Side-chain choices in a minibinder against a DUF6314 protein

The target is a DUF6314 domain-containing protein from Rhodobacterales.

Target sequence: MNPQDFLGQWQVSRVIEDALTYKTATFSGRAEISDQGDCWLYAEAGHLQMQGAKPMVAERRYLWRAQECSVDIFFEDGRFFHRLELQATTQAAHWCDPDQYDVAYDFSDWPRWRSTWFVAGPKKKYVLKTQYSLAQ

Starting binder sequence: MYLEFIHDYFKGTVSVYLGDAKKGTKRLLKTYSIEDFKERAKSDENYGPALKYIMPIQMNGILIIRTALPNN

Predicted complex (target, then binder):
């Protein structure tokens, strides 16, 4: 697969599991990955739902820079986040003291792809599982 | 009317806006440090749920969360 295969609109489904309380939340929405000239914009928007709470709308964005065999992912302010290697499965990490963020990507079922974030720190332990599929 | 919570990971802040979807306008109510926001969220039915989404992914850079206000 090539970096250009990410461009377009994606349906996004995410489960957020709190490993300390065993509670879960879900996110359902869309992500658009679009070429902005200098870089690509990842823009995600949708609805968050927890058991026993009213639903909320959430949005977030990242900047993507495509390379030949990888994508560099940045926060909106230009700080480096992590690198996504374009192979069937890949892993990356980000340290934000005192918390560790690790991610695994799976592209083996393209155009379905997944990410799994593991977040661990003194006061938190989460797993965020996200599935992407082509938007209709 | 709605509330909008904007978490800025690098500044360590949550800014709260009051928005009017019909007019397409919003105004800043207050900017909290994350620690002050945690304290404010203990007693507020809108701030509490917003904090619960911020905690898992504090490193989003900019995370925007909106919730509708019931009346007024």

All structures and binding outcomes described here come from computational prediction, not from measurement.

The first step mutates the binder from Y to H at position 53, in helix 2. The tyrosine lies against target A25, L48, Q49, M50 and M56 and hydrogen-bonds to the backbone of Q49 and M50. With histidine, the binder's predicted hold loosens. The variant cannot be placed reliably, but a smaller, more polar ring probably suits this largely nonpolar patch less well.

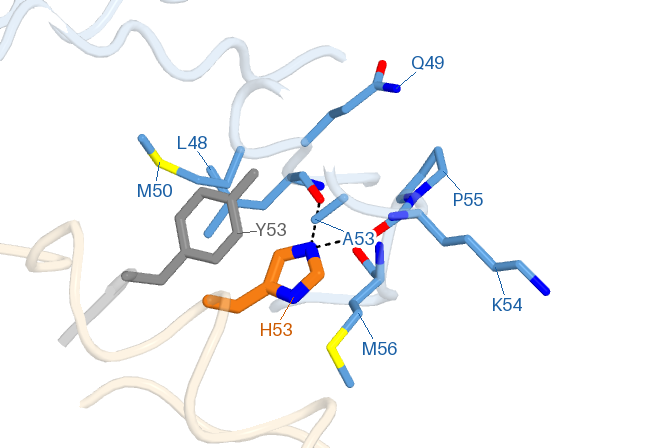
Y to H at position 53, with the old side chain gray, the new one orange, and target residues including L48, M50 and M56 blue. Only one of the repeated predictions is pictured each time, with dashes for its possible hydrogen bonds; the text counts only contacts that most of the models share.

The starting design remains the current lead, and the next step changes the same tyrosine, Y to N at position 53. This variant is predicted to be strongly affinity-lowering. Again no dependable bound structure emerges. Asparagine has no ring at all, so it likely covers even less of the patch.

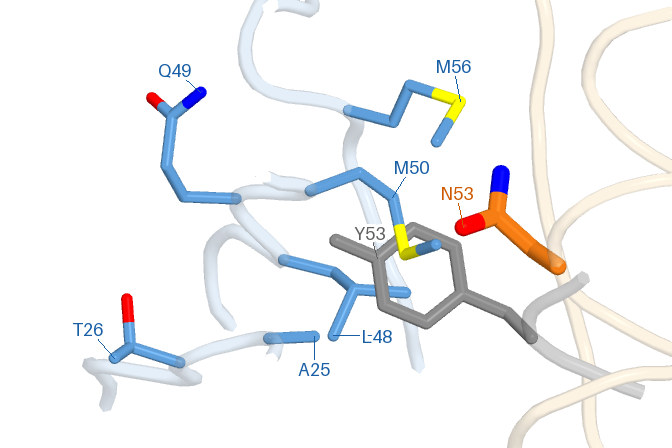
Y to N at position 53, with target A25, L48, M50 and M56.

Next comes Y to W at position 53, facing the same patch. Affinity is estimated to be close to that of the current lead. Tryptophan loses the hydrogen bonds but keeps the tyrosine's packing partners and adds target I16. Together, these variants suggest that a large aromatic surface matters more than the hydroxyl. Tyrosine stays.

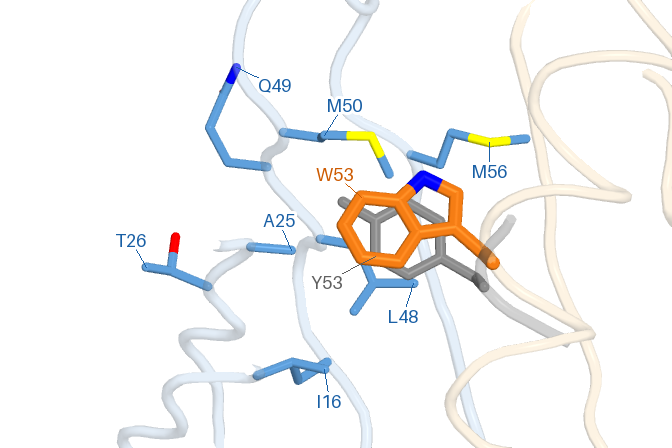
Y to W at position 53, with target I16, A25, L48, M50 and M56.

The mutation F to Y at position 10 alters a binder loop residue that rests on target F75, D77 and R79. Under this change, computed affinity moves downward. The added hydroxyl may be hard to accommodate, though the model gives no trustworthy placement with which to check this.

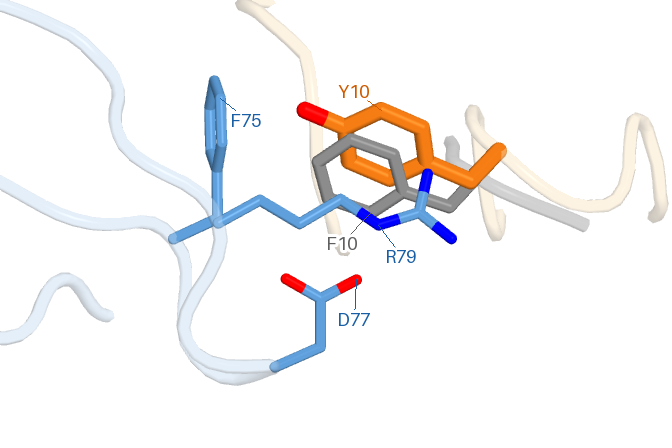
F to Y at position 10, with target F75, D77 and R79.

In another binder loop, Q to L at position 58 replaces a glutamine that only grazes target Y101 and K124. The predicted verdict is essentially unchanged binding. Leucine just brushes Y101, and binder N46 loses its hydrogen bond to target K54. Neither side chain at 58 seems to contribute much, and glutamine is retained.

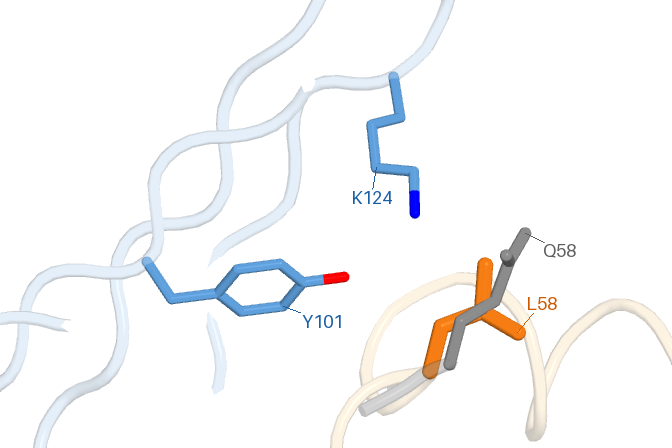
Q to L at position 58, with target Y101 and K124.

Back in helix 2, A to G at position 50 removes a methyl group that sits against target M56. The variant is expected to associate far less readily than the current lead. Its bound arrangement is uncertain, but glycine plausibly costs both the nonpolar contact and some helix stability, since its backbone is so flexible.

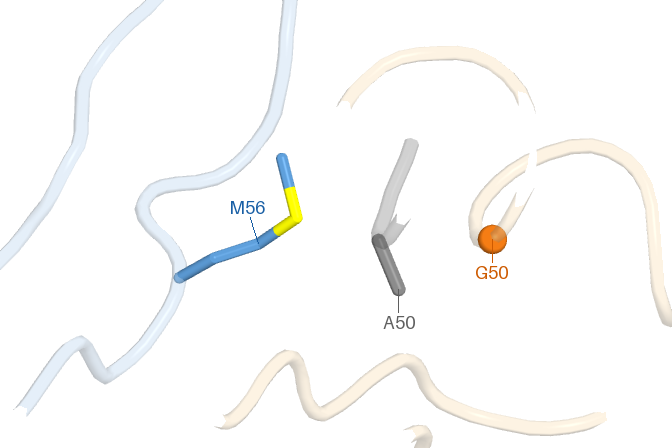
A to G at position 50, with target M56.

In the binder's strand 4, L to F at position 63 enlarges a residue that scarcely reaches target E59 and R60. The modelled hold on the target stays about the same. Phenylalanine contacts target L48, A58 and R60. Binder Y53, I57 and Q58 also gain interactions, while binder N46 and P56 lose some. These changes may offset one another, and the mutation is not kept.

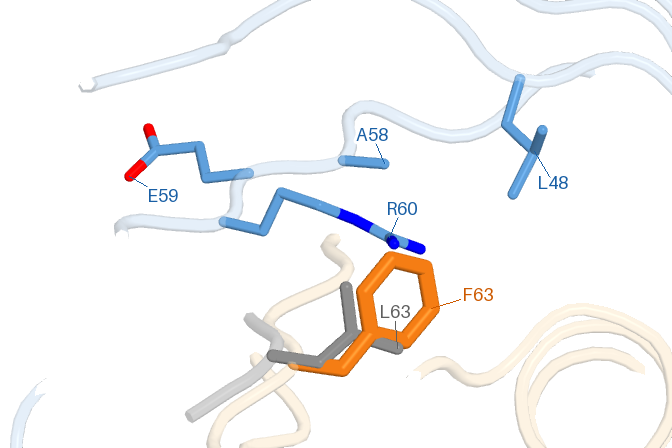
L to F at position 63, with target L48, A58, E59 and R60.

Along the same strand, I to L at position 65 reshapes a side chain that touches target M56. This variant is predicted to be strongly affinity-enhancing and becomes the current lead. Leucine keeps M56 and also reaches target A58. Binder F5 now meets target M56 and binder L63 settles against target R60, while binder N46 and P56 let go of target K54 and Y126, respectively. Since leucine and isoleucine are isomers, shape is the likely cause: branching farther from the backbone may fit the target strand better.

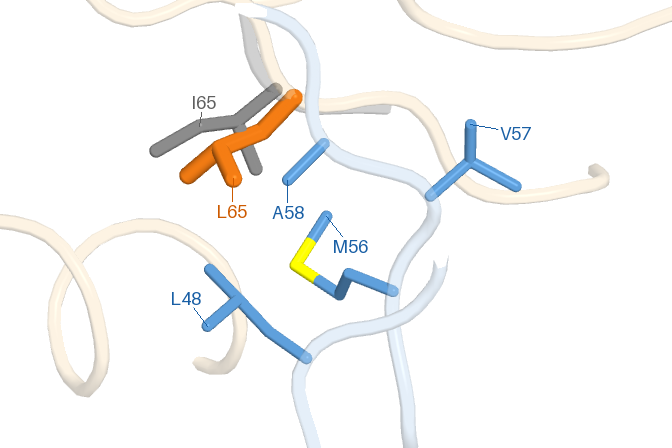
I to L at position 65, with target L48, M56, V57 and A58.

The following step, L to M at position 65, replaces that leucine on target M56 and A58. Estimated affinity is lower than that of the current lead. Methionine keeps both partners and adds target L48, so the contacts do not explain the loss. One possibility is the cost of ordering a more flexible chain.

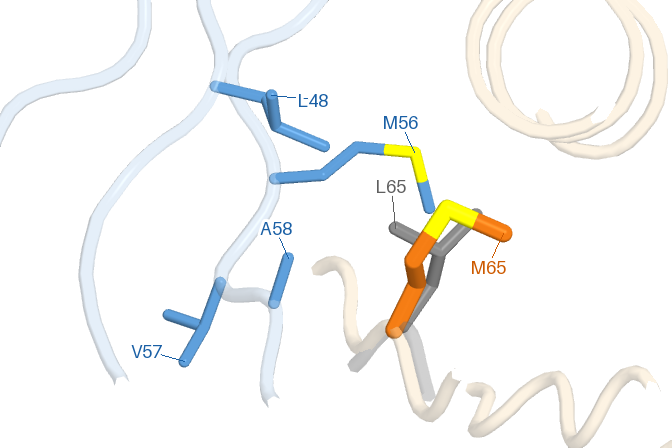
L to M at position 65, with target L48, M56, V57 and A58.

With leucine retained, F to I at position 10 removes a ring that now lies against target F75 and R79. The binder's predicted affinity falls. Isoleucine keeps R79 but loses F75. Taken with the tyrosine result, this suggests that the site prefers a flat aromatic ring without a polar tip.

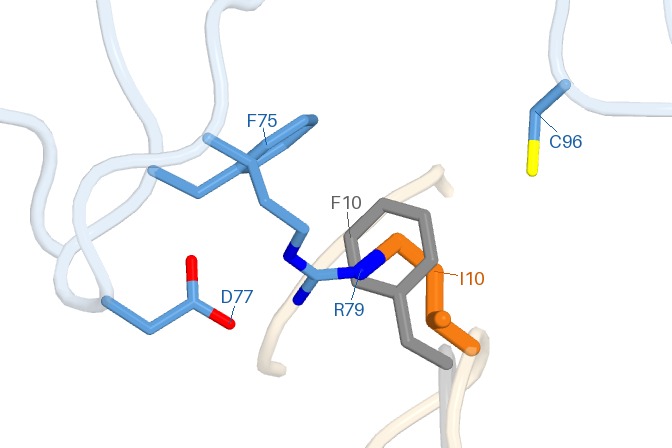
F to I at position 10, with target F75, D77, R79 and C96.

In helix 2, K to M at position 52 removes the charge from a residue in marginal contact with target M50, G52 and A53. The computed verdict is greatly reduced binding. Methionine meets target D18, K23, T24, A25 and M50, but the binder shifts on the target. Although binder M55 and P56 gain contacts, binder Y53 loses its packing with target M50 and its hydrogen bond to the target K54 backbone, and binder L65 leaves target M56. The new contacts apparently come at the expense of more valuable ones.

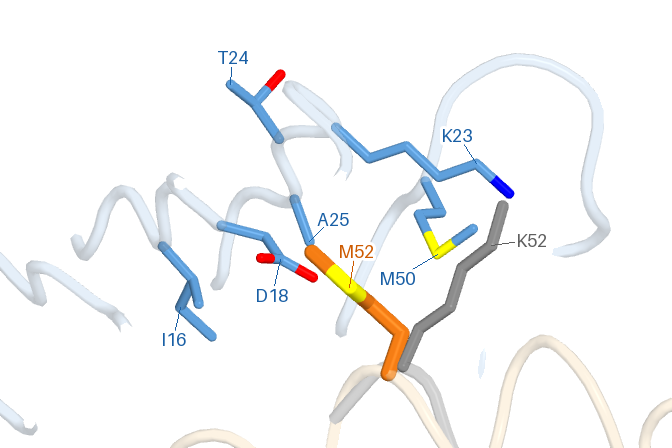
K to M at position 52, with the old binder overlaid on the new pose beside target D18, K23, T24, A25 and M50.

The mutation Q to A at position 58 shortens a residue whose backbone now hydrogen-bonds to target Y126. The variant is expected to associate about as readily as the current lead. Alanine keeps that backbone bond and adds another to target K124. As with leucine here, side-chain identity seems to matter little, and glutamine stays.

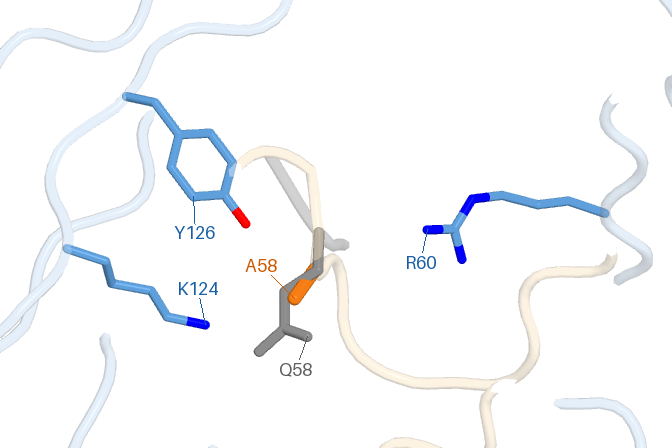
Q to A at position 58, with target R60, K124 and Y126.

Next, L to M at position 63 replaces the leucine now resting on target R60. With methionine, the predicted hold loosens. The new side chain only skims target E59 and R60. Leucine and the earlier phenylalanine may both offer a firmer surface to the arginine than this flexible chain does.

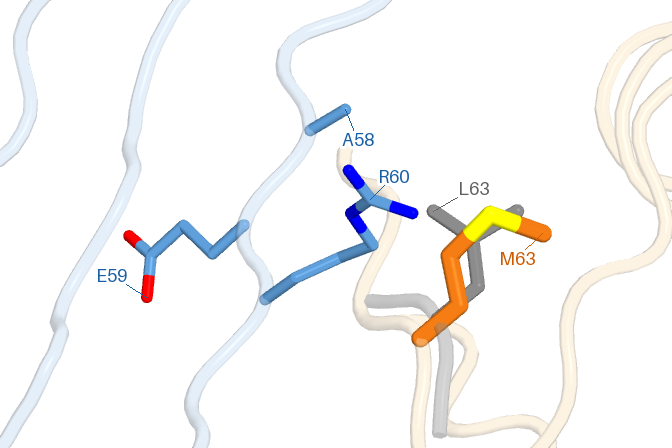
L to M at position 63, with target A58, E59 and R60.

In helix 2, P to D at position 49 replaces a proline that at this stage hardly touches target M56. The variant is modelled as strongly affinity-enhancing and becomes the current lead. Aspartate lies against target A53 and K54 and hydrogen-bonds to the K54 backbone. Binder N46 regains its bond to K54, and binder I57 gains contact with target L48 and a backbone hydrogen bond to target R60. Binder F5 loses target M56, and binder T67 loses a bond to target K54. A polar, negative side chain probably suits this lysine-bearing target loop, and removing proline may also relax the helix.

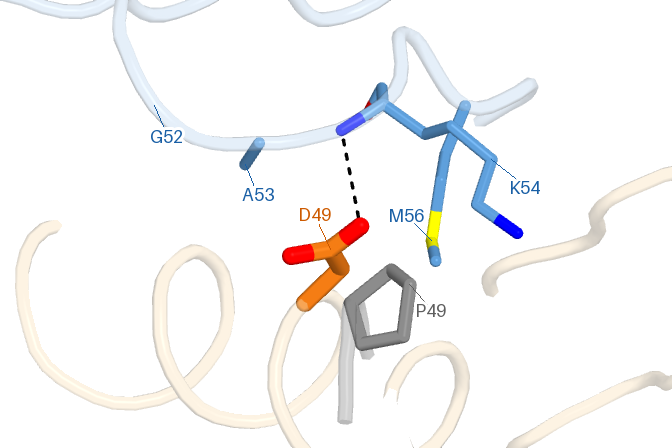
P to D at position 49, with target G52, A53, K54 and M56.

On this new lead, L to D at position 63 puts a negative charge where leucine leans on target R60. Affinity is estimated to be lower than that of the current lead. Aspartate forms a salt bridge with R60, but hydrogen bonds from the binder Q58 backbone to target Y101 and from binder N60 to target H94 disappear. The charge pair likely fails to repay the lost packing and the cost of shedding water.

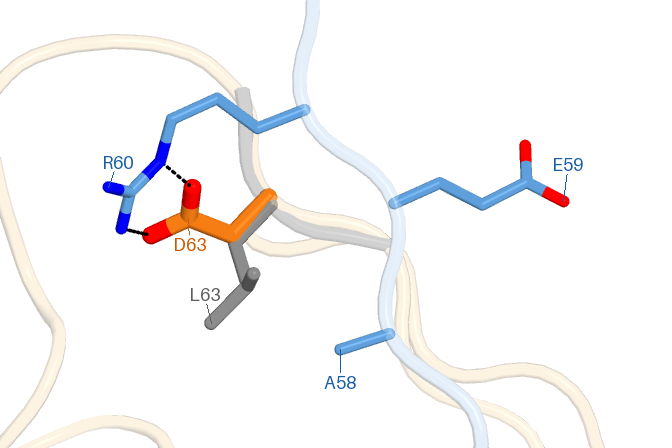
L to D at position 63, with target A58, E59 and R60.

The mutation N to P at position 60 changes a binder loop residue that contacts target F75, C96 and Y101 and hydrogen-bonds to target H94 and Y101. Computed affinity moves upward, and the mutation is kept. Proline gives up those bonds but preserves the packing, and the binder backbone at M59 and P60 now hydrogen-bonds to target R60. Binder I57 loses its links to target L48 and R60, and binder Y53 its packing against target K54. Proline may hold the loop in a shape that presents its backbone to the arginine.

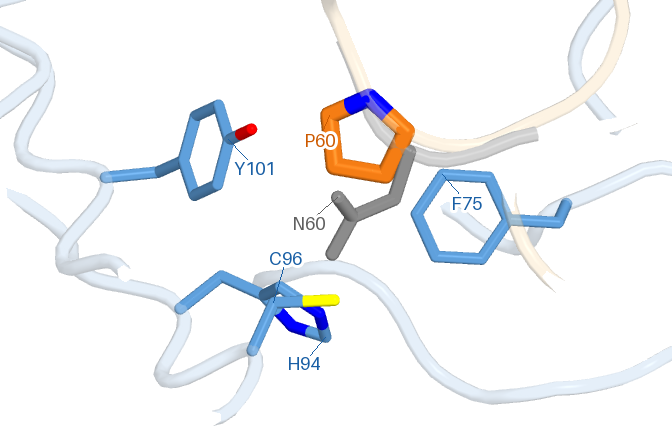
N to P at position 60, with target F75, H94, C96 and Y101.

The best design overall combines I to L at position 65, P to D at position 49 and N to P at position 60. It is predicted to bind far better than the start, with a confidently modelled interface.

Final binder sequence: MYLEFIHDYFKGTVSVYLGDAKKGTKRLLKTYSIEDFKERAKSDENYGDALKYIMPIQMPGILILRTALPNN

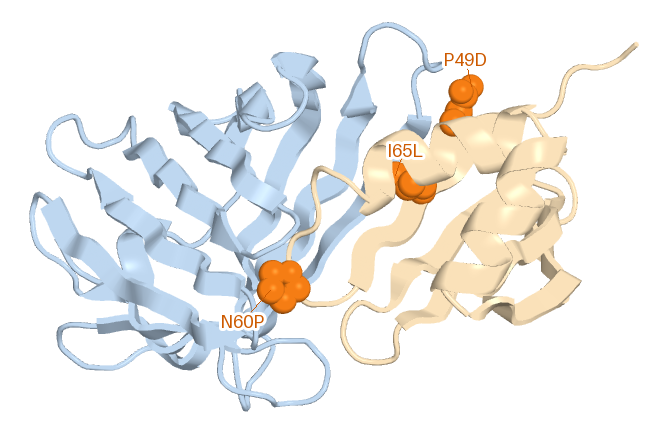
The final complex, with the target pale blue, the binder pale orange, and side chains that differ from the start as orange spheres.

Against this target, the predictions favor nonpolar cover around target M56: a large aromatic at binder position 53, alanine at 50 and leucine at 65. Beside these, binder I64 and R66 pair backbone to backbone with target E59 and V57, and R66 forms a salt bridge with E59, although neither binder position is varied here. The predictions also favor aspartate at binder 49 facing the target K54 loop, and phenylalanine at binder 10 and proline at 60 near target F75 and C96. Binder 63 accepts leucine or phenylalanine, while 58 tolerates both substitutions tried.

The predictions disfavor smaller polar residues at binder 53, glycine at 50, tyrosine or isoleucine at 10, aspartate at 63, and methionine at 52, 63 or 65. An added contact or salt bridge does not by itself improve predicted binding, so each must be weighed against what the rest of the interface gives up.